# Fitting a nanobody to a PemK/MazF toxin

Greasy side chains, exposed backbone and charged groups lay side by side at this site on a bacterial type II toxin-antitoxin system toxin of the PemK/MazF family. The chemical problem for a nanobody was to cover the nonpolar surface without stranding the polar groups around it. Both the structures and the rankings here were computed, and no affinity was measured.

Target: MRRGTVVLTPFPFTDFSGAKVRPAVVVFRSDRPGDDVILAFVSSVVPPRPLPTDLVVDPSHPHFRETGLKVPSIVKCDKLGTVQRRIILGELGQLSATLLRELDQRLRHALNL

Starting nanobody: QVQLVESGGGLVQAGGSLRLSCAASESIDSALFLGWFRQAPGPEREFVATIRNDNGSTYYRNSVKGRFTISRDNAKNTVYLQMNNMKPEDTAVYYCAAFLQDPEDPLEYEFYWGQGTQVTVSS

This is the structural model for those sequences.
């Protein structure tokens, strides 16, 4: 599982105590023992004026279908969490190279880099 | 509401094999993922394996990769888990699960699971 993989997970929750799961984006895979990953939250609520940290992913992108997202969405690069890989239930798709570069820009902004 | 019924659990010696089956009460064609979870003595269920319903892609917990295989037969509304080279740490109640899109939020999936089947691996 690599950066930009769109995964199904109970994130931002860290267990299966809720009855629901949703998409998230892998932004970092830890080099530490335990195989942890950092995920960015994905929302179907696309605001009229996205924040500088929001990555808008919609059907106008040439490789939207490869993401596995079914509707216009945003990746909230300021909503990050470290989770154990064991809560990831499967892969929905992958961000394109173009979307990955945009993700990097939003992540740098979110971290003041 | 879909009902899921697991079968095929039992006692097996370490290194042995079991095959679990999960029958669904209605068509599972609309499910995005089908899967297996397990709960050992302790508070939390853990993910074991999923299969993506539209393309057959599989995803496994690291500790079971190469030993367990998930498969499905949509004509029979059945999901299988073939468990080979079993270890004592595989002892758990195994639950079949289905993940269906939430009708109110297209990015959310609700999951349903059955009653479970006990699997015990003796050392």
């Amino acid at each position: 599982m690599r950066r930009g993989t769109v995964v199904l997970t109970p994130f931002p929750f860290t267990d299966f105590s809720g009855a629901k799961v949703r998409p998230a984006v892998v932004v970092f895979r830890s080099d530490r023992p335990g195989d942890d990953v950092i995920l960015a939250f994905v929302s179907s609520v696309v605001p009229p004026r996205p924040l500088p940290t929001d990555l808008v992913v919609d059907p106008s992108h040439p490789h939207f279908r490869e993401t596995g997202l079914k509707v216009p969405s945003i990746v909230k690069c300021d909503k990050l969490g470290t989770v154990q890989r064991r809560i990831i239930l499967g892969e929905l798709g992958q961000l394109s190279a173009t979307l990955l570069r945009e993700l990097d820009q939003r992540l740098r902004h979110a971290l003041n880099l | 509401q879909v009902q899921l019924v697991e079968s095929g659990g039992g006692l097996v010696q370490a290194g042995g094999s079991l095959r679990l089956s999960c029958a669904a009460s209605e068509s599972i064609d609309s499910a995005l993922f089908l899967g297996w979870f397990r709960q050992a003595p302790g508070p939390e269920r853990e993910f074991v394996a999923t299969i993506r319903n539209d393309n057959g892609s599989t995803y496994y917990r690291n500790s079971v990769k190469g030993r367990f295989t998930i498969s499905r037969d949509n004509a029979k509304n059945t999901v299988y888990l073939q468990m080979n080279n079993m270890k004592p740490e595989d002892t758990a109640v195994y639950y079949c699960a289905a993940f269906l899109q939430d009708p109110e939020d297209p990015l959310e999936y609700e999951f349903y699971w059955g009653q479970g089947t006990q699997v015990t691996v003796s050392s």

Residues are numbered sequentially along each chain, and all mutations were in the nanobody. Each design was made from, and compared with, the best design so far.

## 1. Y109K

Tyr109 in CDR3 lay against target Leu8 and made a backbone-to-backbone hydrogen bond with Val21. With lysine there, the design ranked far lower, and no reliable binding arrangement emerged. A flexible, charged chain was probably a poor substitute for a ring on this nonpolar patch.

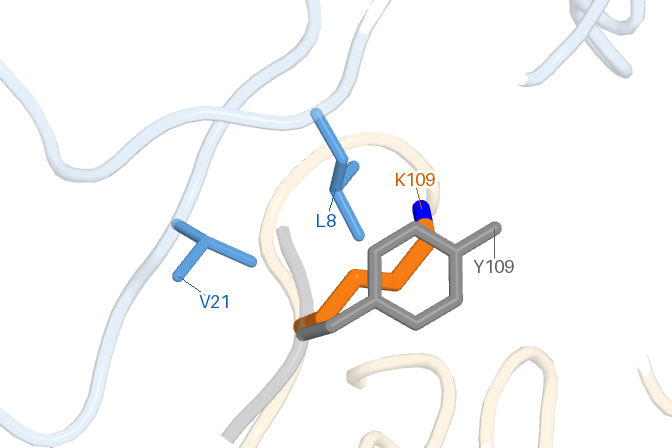
Y109K beside target Leu8 and Val21, with the old side chain gray, the new one orange and target residues blue. Dashes in these pictures mark polar contacts in a single prediction; some don't hold up in repeat predictions, and the text doesn't count them.

## 2. T50V

In CDR2, Thr50 touched target Leu89 and hydrogen-bonded to its backbone. Valine ranked far lower, leaving the placement of the nanobody uncertain. The two side chains are similar in shape, which pointed to the missing hydroxyl.

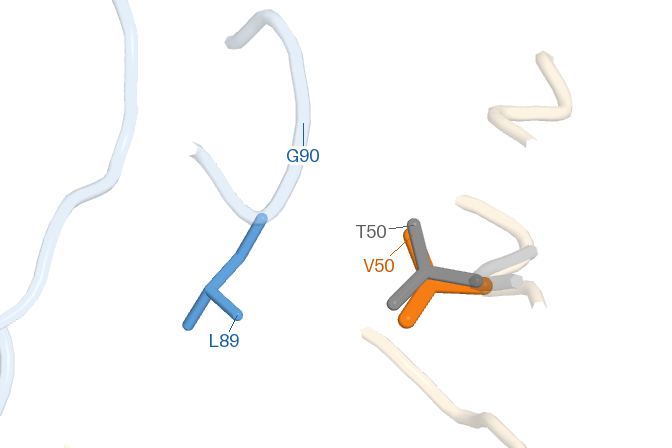
T50V near target Leu89 and Gly90.

## 3. F33Y/Y59M/E110L

Phe33 in CDR1 covered target Leu8, Gly90 and Leu92. Tyr59 in CDR2 contacted target Met1, Arg85 and Ile88 through Gly90, hydrogen-bonding to Arg85, while Glu110 in CDR3 formed a salt bridge with target Lys20. The triple mutant ranked far lower. It gave no dependable model of the complex, and no single mutation could be blamed.

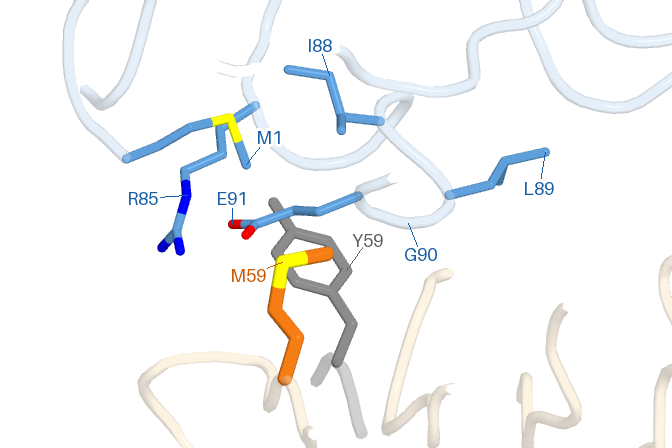
Y59M with target Met1, Arg85 and Ile88 through Glu91.

## 4. L107Q

Leu107 in CDR3 nestled among target Pro23, Val42, Ser43, Ser44 and Val71. The glutamine design ranked lower. Gln107 still touched Pro23 and Val71, and hydrogen-bonded to target Ser73 and the Lys70 backbone, but left Val42 through Ser44. The new bonds apparently did not repay the lost packing.

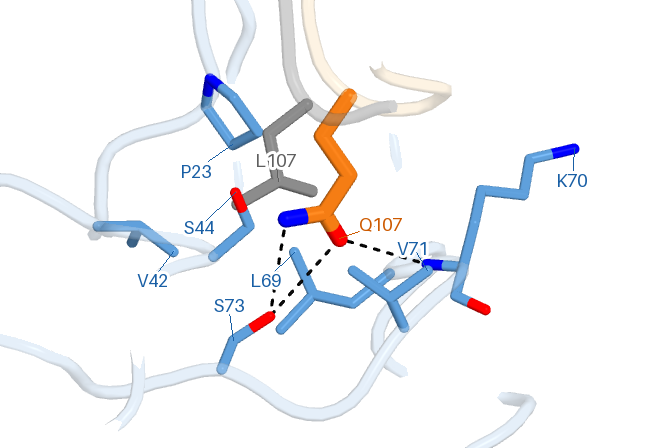
L107Q among target Pro23, Val42, Ser44, Val71 and Ser73.

## 5. Y59W

Tyr59 spanned target Met1, Arg85 and Ile88 through Gly90, with a hydrogen bond to Arg85. Tryptophan ranked higher, and this became the best design so far. Trp59 kept those neighbors, reached target Glu91 and hydrogen-bonded to the Ile88 backbone in place of Arg85. The indole probably suited the site by combining a broader face with an NH donor.

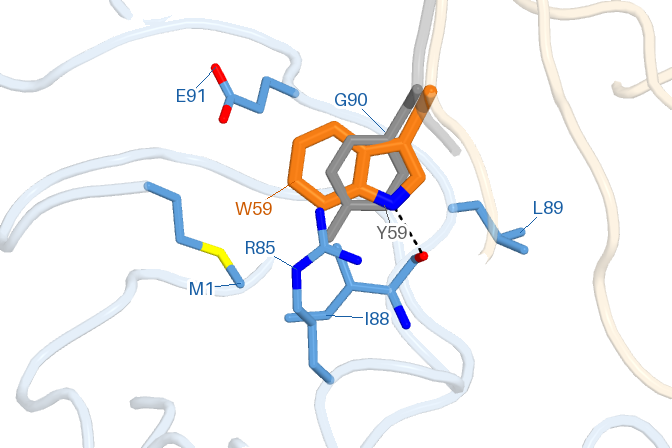
Y59W against target Met1, Arg85 and Ile88 through Glu91.

## 6. F111I

Phe111 in CDR3 ran along target Gly18 through Val21, its backbone hydrogen-bonded to that of Ala19. The isoleucine design ranked higher and was carried forward. Ile111 preserved the bond but packed only against Ala19 and Val21. An aliphatic chain may have fitted more comfortably, although the contacts did not explain the gain.

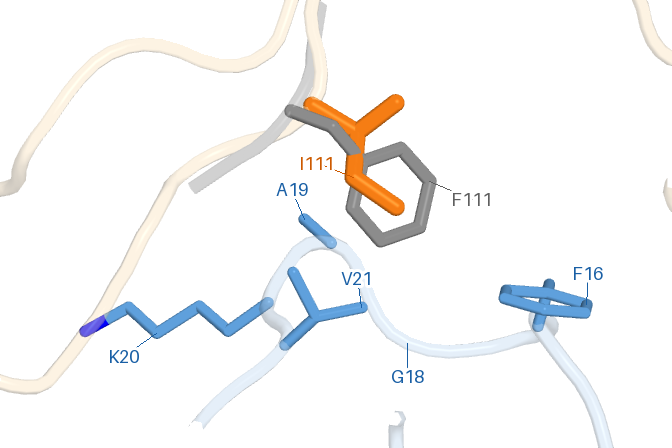
F111I alongside target Phe16 and Gly18 through Val21.

## 7. F99I/D102T/Y109F

Within CDR3, Phe99 touched target Val21 and Leu89, Asp102 formed a salt bridge with target Lys20, and Tyr109 met target Leu8 and the Val21 backbone. This combination ranked higher, so all three mutations were kept.

Phe109 retained the backbone bond and packed on both Leu8 and Val21. Ile99 only grazed those residues, and Thr102 made no lasting contact. Elsewhere, nanobody Ile111 reached target Phe16, while Glu108 lost its salt bridge to target Arg22. Better nonpolar packing was a plausible cause, but no mutation could be credited alone.

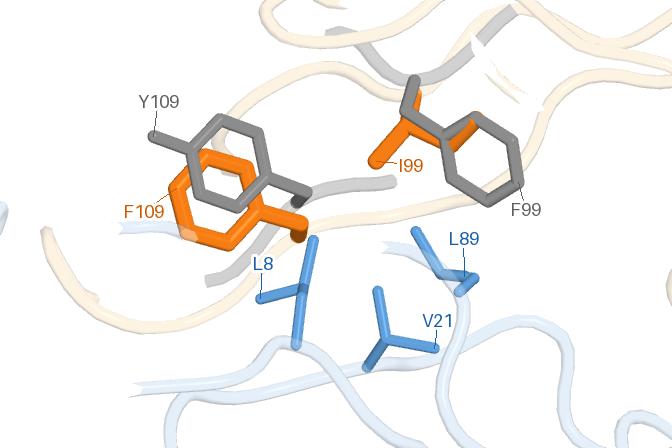
Y109F and F99I near target Leu8, Val21 and Leu89.

## 8. D105Y/P106H/F109V

Asp105 in CDR3 formed a salt bridge with target Arg22 and a hydrogen bond with Ser44. Pro106 rested on target Val71, and Phe109 on Leu8 and Val21. Replacing all three gave a design that ranked far lower and could not be placed with confidence. The lost charge, proline or ring could each have contributed.

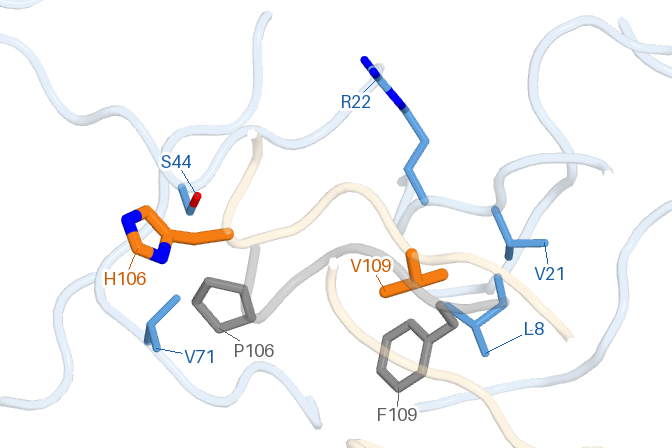
F109V and P106H with target Leu8, Val21, Arg22, Ser44 and Val71.

## 9. F109V

Here only Phe109, which covered target Leu8 and Val21, was changed. The design again ranked far lower, with no reliable complex. This mutation was therefore enough to account for the preceding loss. Valine, though nonpolar, probably lacked the reach and flat face of a ring.

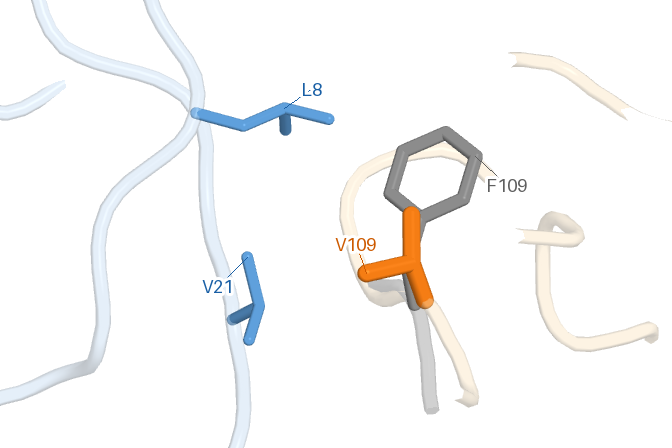
F109V beside target Leu8 and Val21.

## 10. L107F/F109H/I111V

Leu107 contacted target Pro23, Ser43, Ser44, Leu69 and Val71, Phe109 covered Leu8 and Val21, and Ile111 touched Phe16, Ala19 and Val21. Together the mutations ranked far lower. Phe107 shifted toward target Arg22 and Val42, leaving Leu69 and Val71, and Val111 packed only on Val21. His109 kept the contacts of phenylalanine, so suspicion fell on the other two positions.

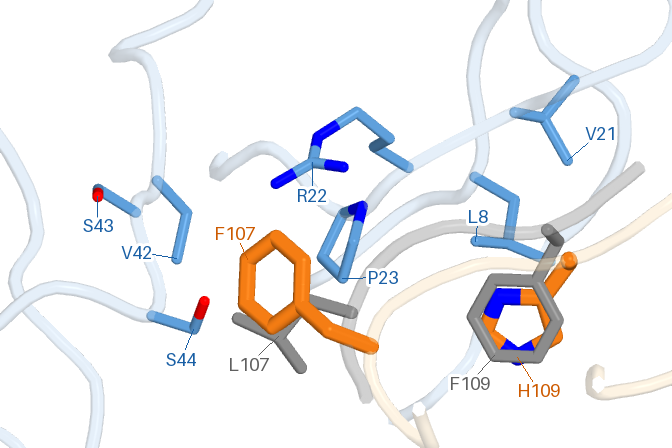
L107F and F109H with target Leu8, Val21 through Pro23, and Val42 through Ser44.

## 11. W59K/F109Y/E110L

Trp59 covered target Met1, Arg85 and Ile88 through Glu91, Phe109 lay on Leu8 and Val21, and Glu110 leaned against Lys20. The resulting design ranked far lower. Tyr109 and Leu110 maintained their positions' contacts, whereas Lys59 kept only Glu91, with which it formed a salt bridge. Loss of the broad indole surface was the likeliest cause, though it was not tested alone.

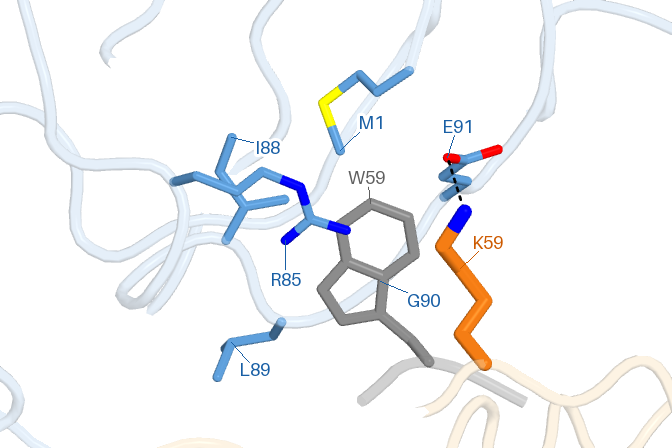
W59K near target Met1, Arg85 and Ile88 through Glu91.

## 12. I111L

Ile111 packed against target Phe16, Ala19 and Val21. Leucine ranked about level with it and was not adopted. Leu111 lost Phe16 but held the other contacts and the backbone bond to Ala19, suggesting that the exact branching mattered little.

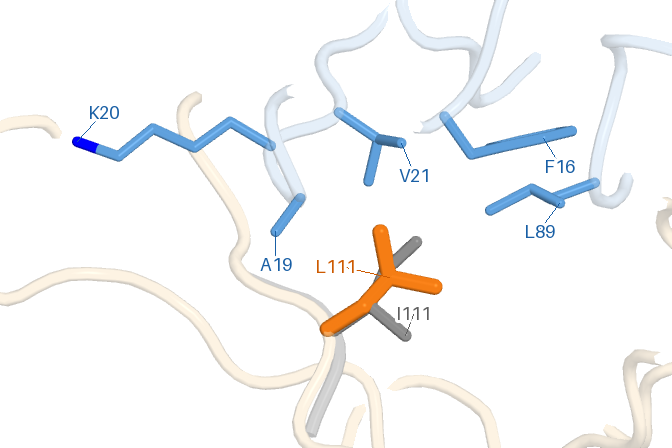
I111L with target Phe16, Ala19 through Val21, and Leu89.

## 13. T50A

Thr50 engaged both the surface and the backbone of target Leu89. With alanine, the design ranked far lower. Ala50 scarcely reached Leu89 and had no hydroxyl to offer. Nanobody Phe37 and Ile99 gained contact with that leucine, apparently without making up the loss.

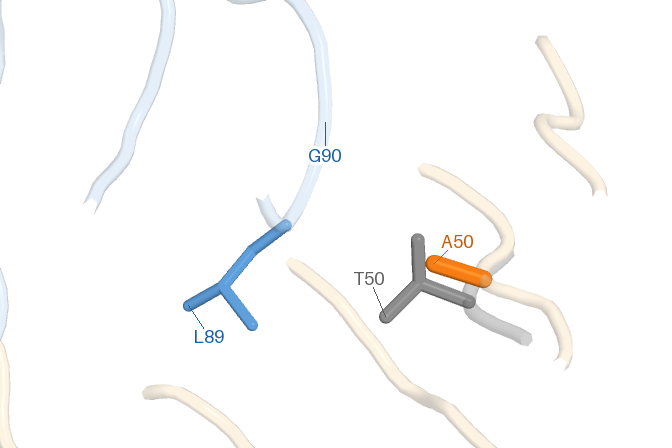
T50A near target Leu89 and Gly90.

## 14. F33V

Phe33 lay across target Leu8, Leu89, Gly90 and Leu92. The valine design ranked lower. Val33 merely brushed Leu8, and although nanobody Leu32 and Ile99 now packed there, they seemed unable to replace a ring bridging the leucines.

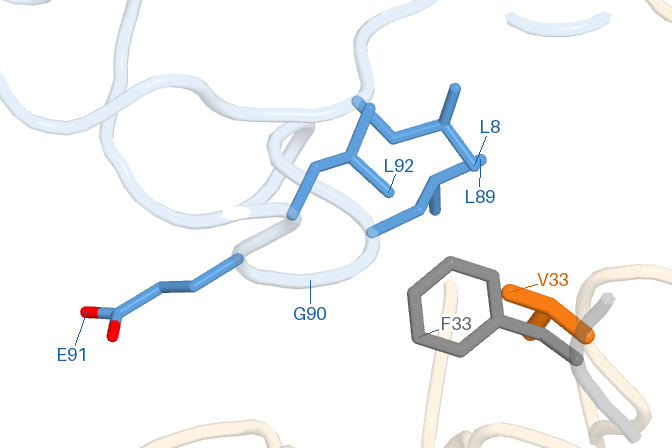
F33V facing target Leu8 and Leu89 through Leu92.

## 15. E110M

Glu110 rested against target Lys20, by now without a salt bridge. Methionine left the rank essentially unchanged, and glutamate was retained. Met110 touched both Lys20 and Ala19 of the target, so a negative charge appeared dispensable here.

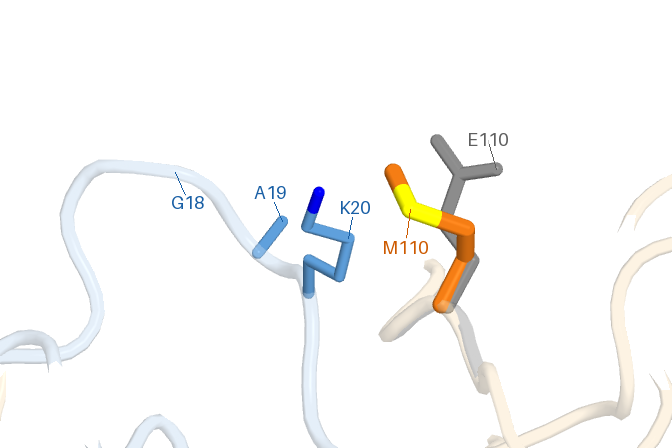
E110M beside target Gly18, Ala19 and Lys20.

## 16. T50Q

Glutamine replaced Thr50, the hydrogen-bond partner of the target's Leu89 backbone. This design ranked far lower. Gln50 packed on target Gly90 and made no such bond. Its amide probably sat too far along the side chain to stand in for the hydroxyl.

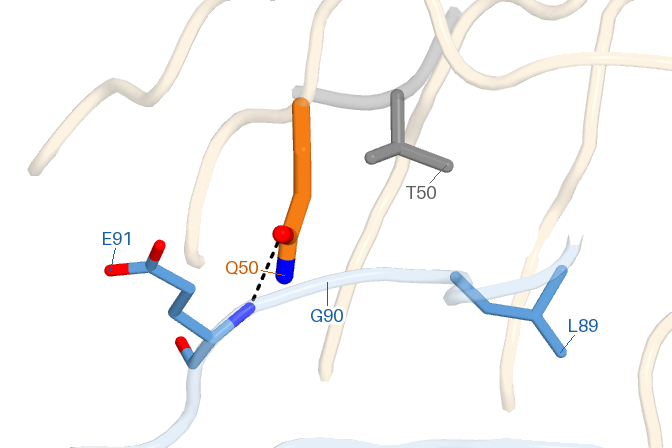
Target Leu89, Gly90 and Glu91 around T50Q.

## 17. F33N

Asparagine took the place of Phe33 over target Leu8, Leu89, Gly90 and Leu92. It ranked far lower, a steeper fall than with valine. Asn33 made only glancing contact with Leu8 and Leu89, and likely added the cost of a polar amide on a greasy surface to the loss of the ring.

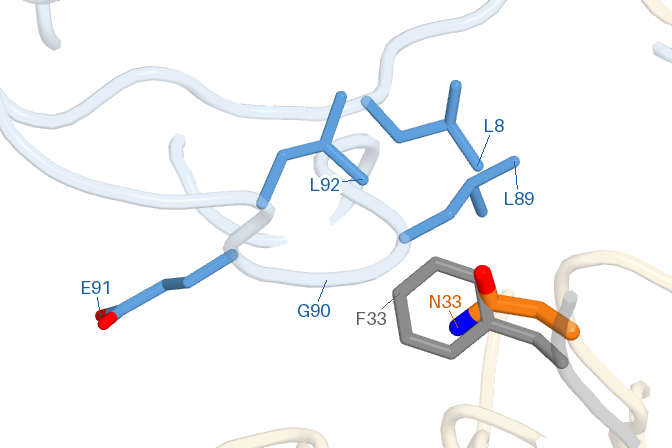
F33N facing target Leu8 and Leu89 through Leu92.

## 18. T50M

Thr50, packed on target Leu89 and bonded to its backbone, was changed to methionine. The design ranked far lower. Met50 still touched Leu89 but lacked the hydrogen bond, and nanobody Phe33 and Phe47 lost their contact with that leucine. Every substitution tried here was consistent with a need for a short, hydroxyl-bearing side chain.

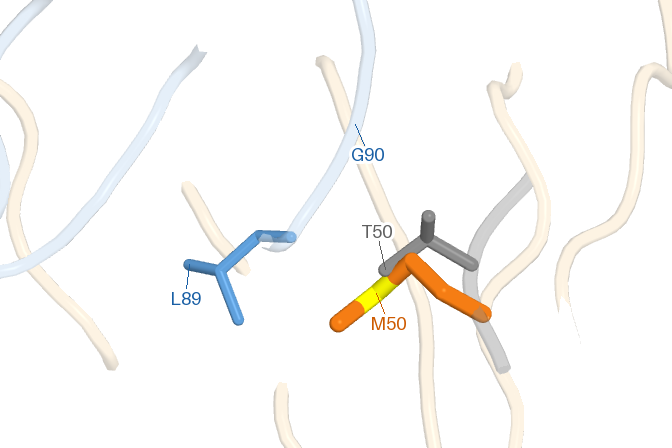
T50M against target Leu89 and Gly90.

## 19. F109H

Phe109 covered target Leu8 and Val21 and paired with the Val21 backbone. Histidine ranked about the same, and phenylalanine stayed. His109 reproduced all these contacts, suggesting that a flat ring mattered more than strong hydrophobicity. The result also pointed to L107F, I111V or their combined context as the source of the loss in design 10.

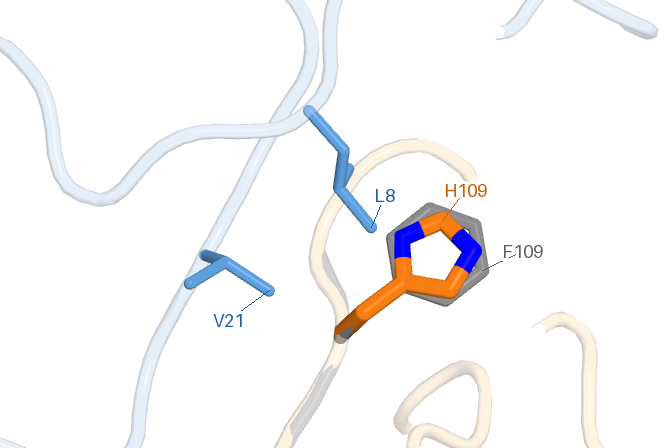
F109H beside target Leu8 and Val21.

## What this target wanted from a binder

Design 7 was the best overall. Carrying Y59W/F99I/D102T/Y109F/F111I, it ranked far higher than the starting nanobody, and its interface was predicted with confidence.

Final nanobody: QVQLVESGGGLVQAGGSLRLSCAASESIDSALFLGWFRQAPGPEREFVATIRNDNGSTWYRNSVKGRFTISRDNAKNTVYLQMNNMKPEDTAVYYCAAILQTPEDPLEFEIYWGQGTQVTVSS

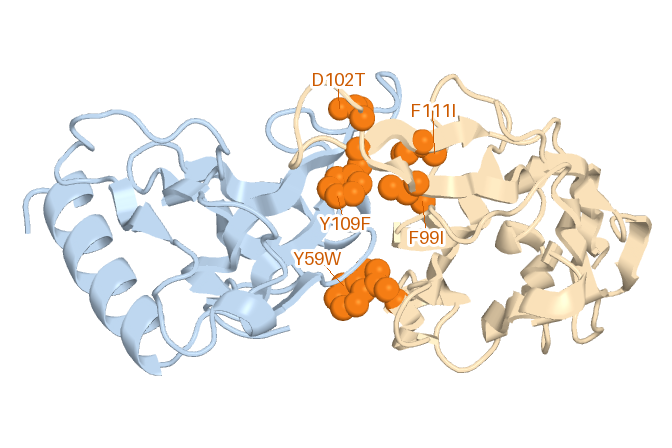
The final complex, with the target pale blue, the nanobody pale orange and the side chains that differ from the start as orange spheres.

Around target Leu89, the predictions favored a broad tryptophan at nanobody position 59, phenylalanine at 33 to bridge the leucines, and threonine at 50 to hydrogen-bond to the backbone. In CDR3 they favored leucine at 107 near target Pro23 and Val71, an aromatic ring at 109 over target Leu8 and Val21, and isoleucine or leucine at 111. Positions 109 and 111 also paired with the target's backbone, while 110 accepted either glutamate or methionine.

The changes to avoid, according to the predictions, were removing the hydroxyl at 50, giving up the ring at 33 or 109, and trading nonpolar packing for new polar contacts, as with glutamine at 107 and probably lysine at 59.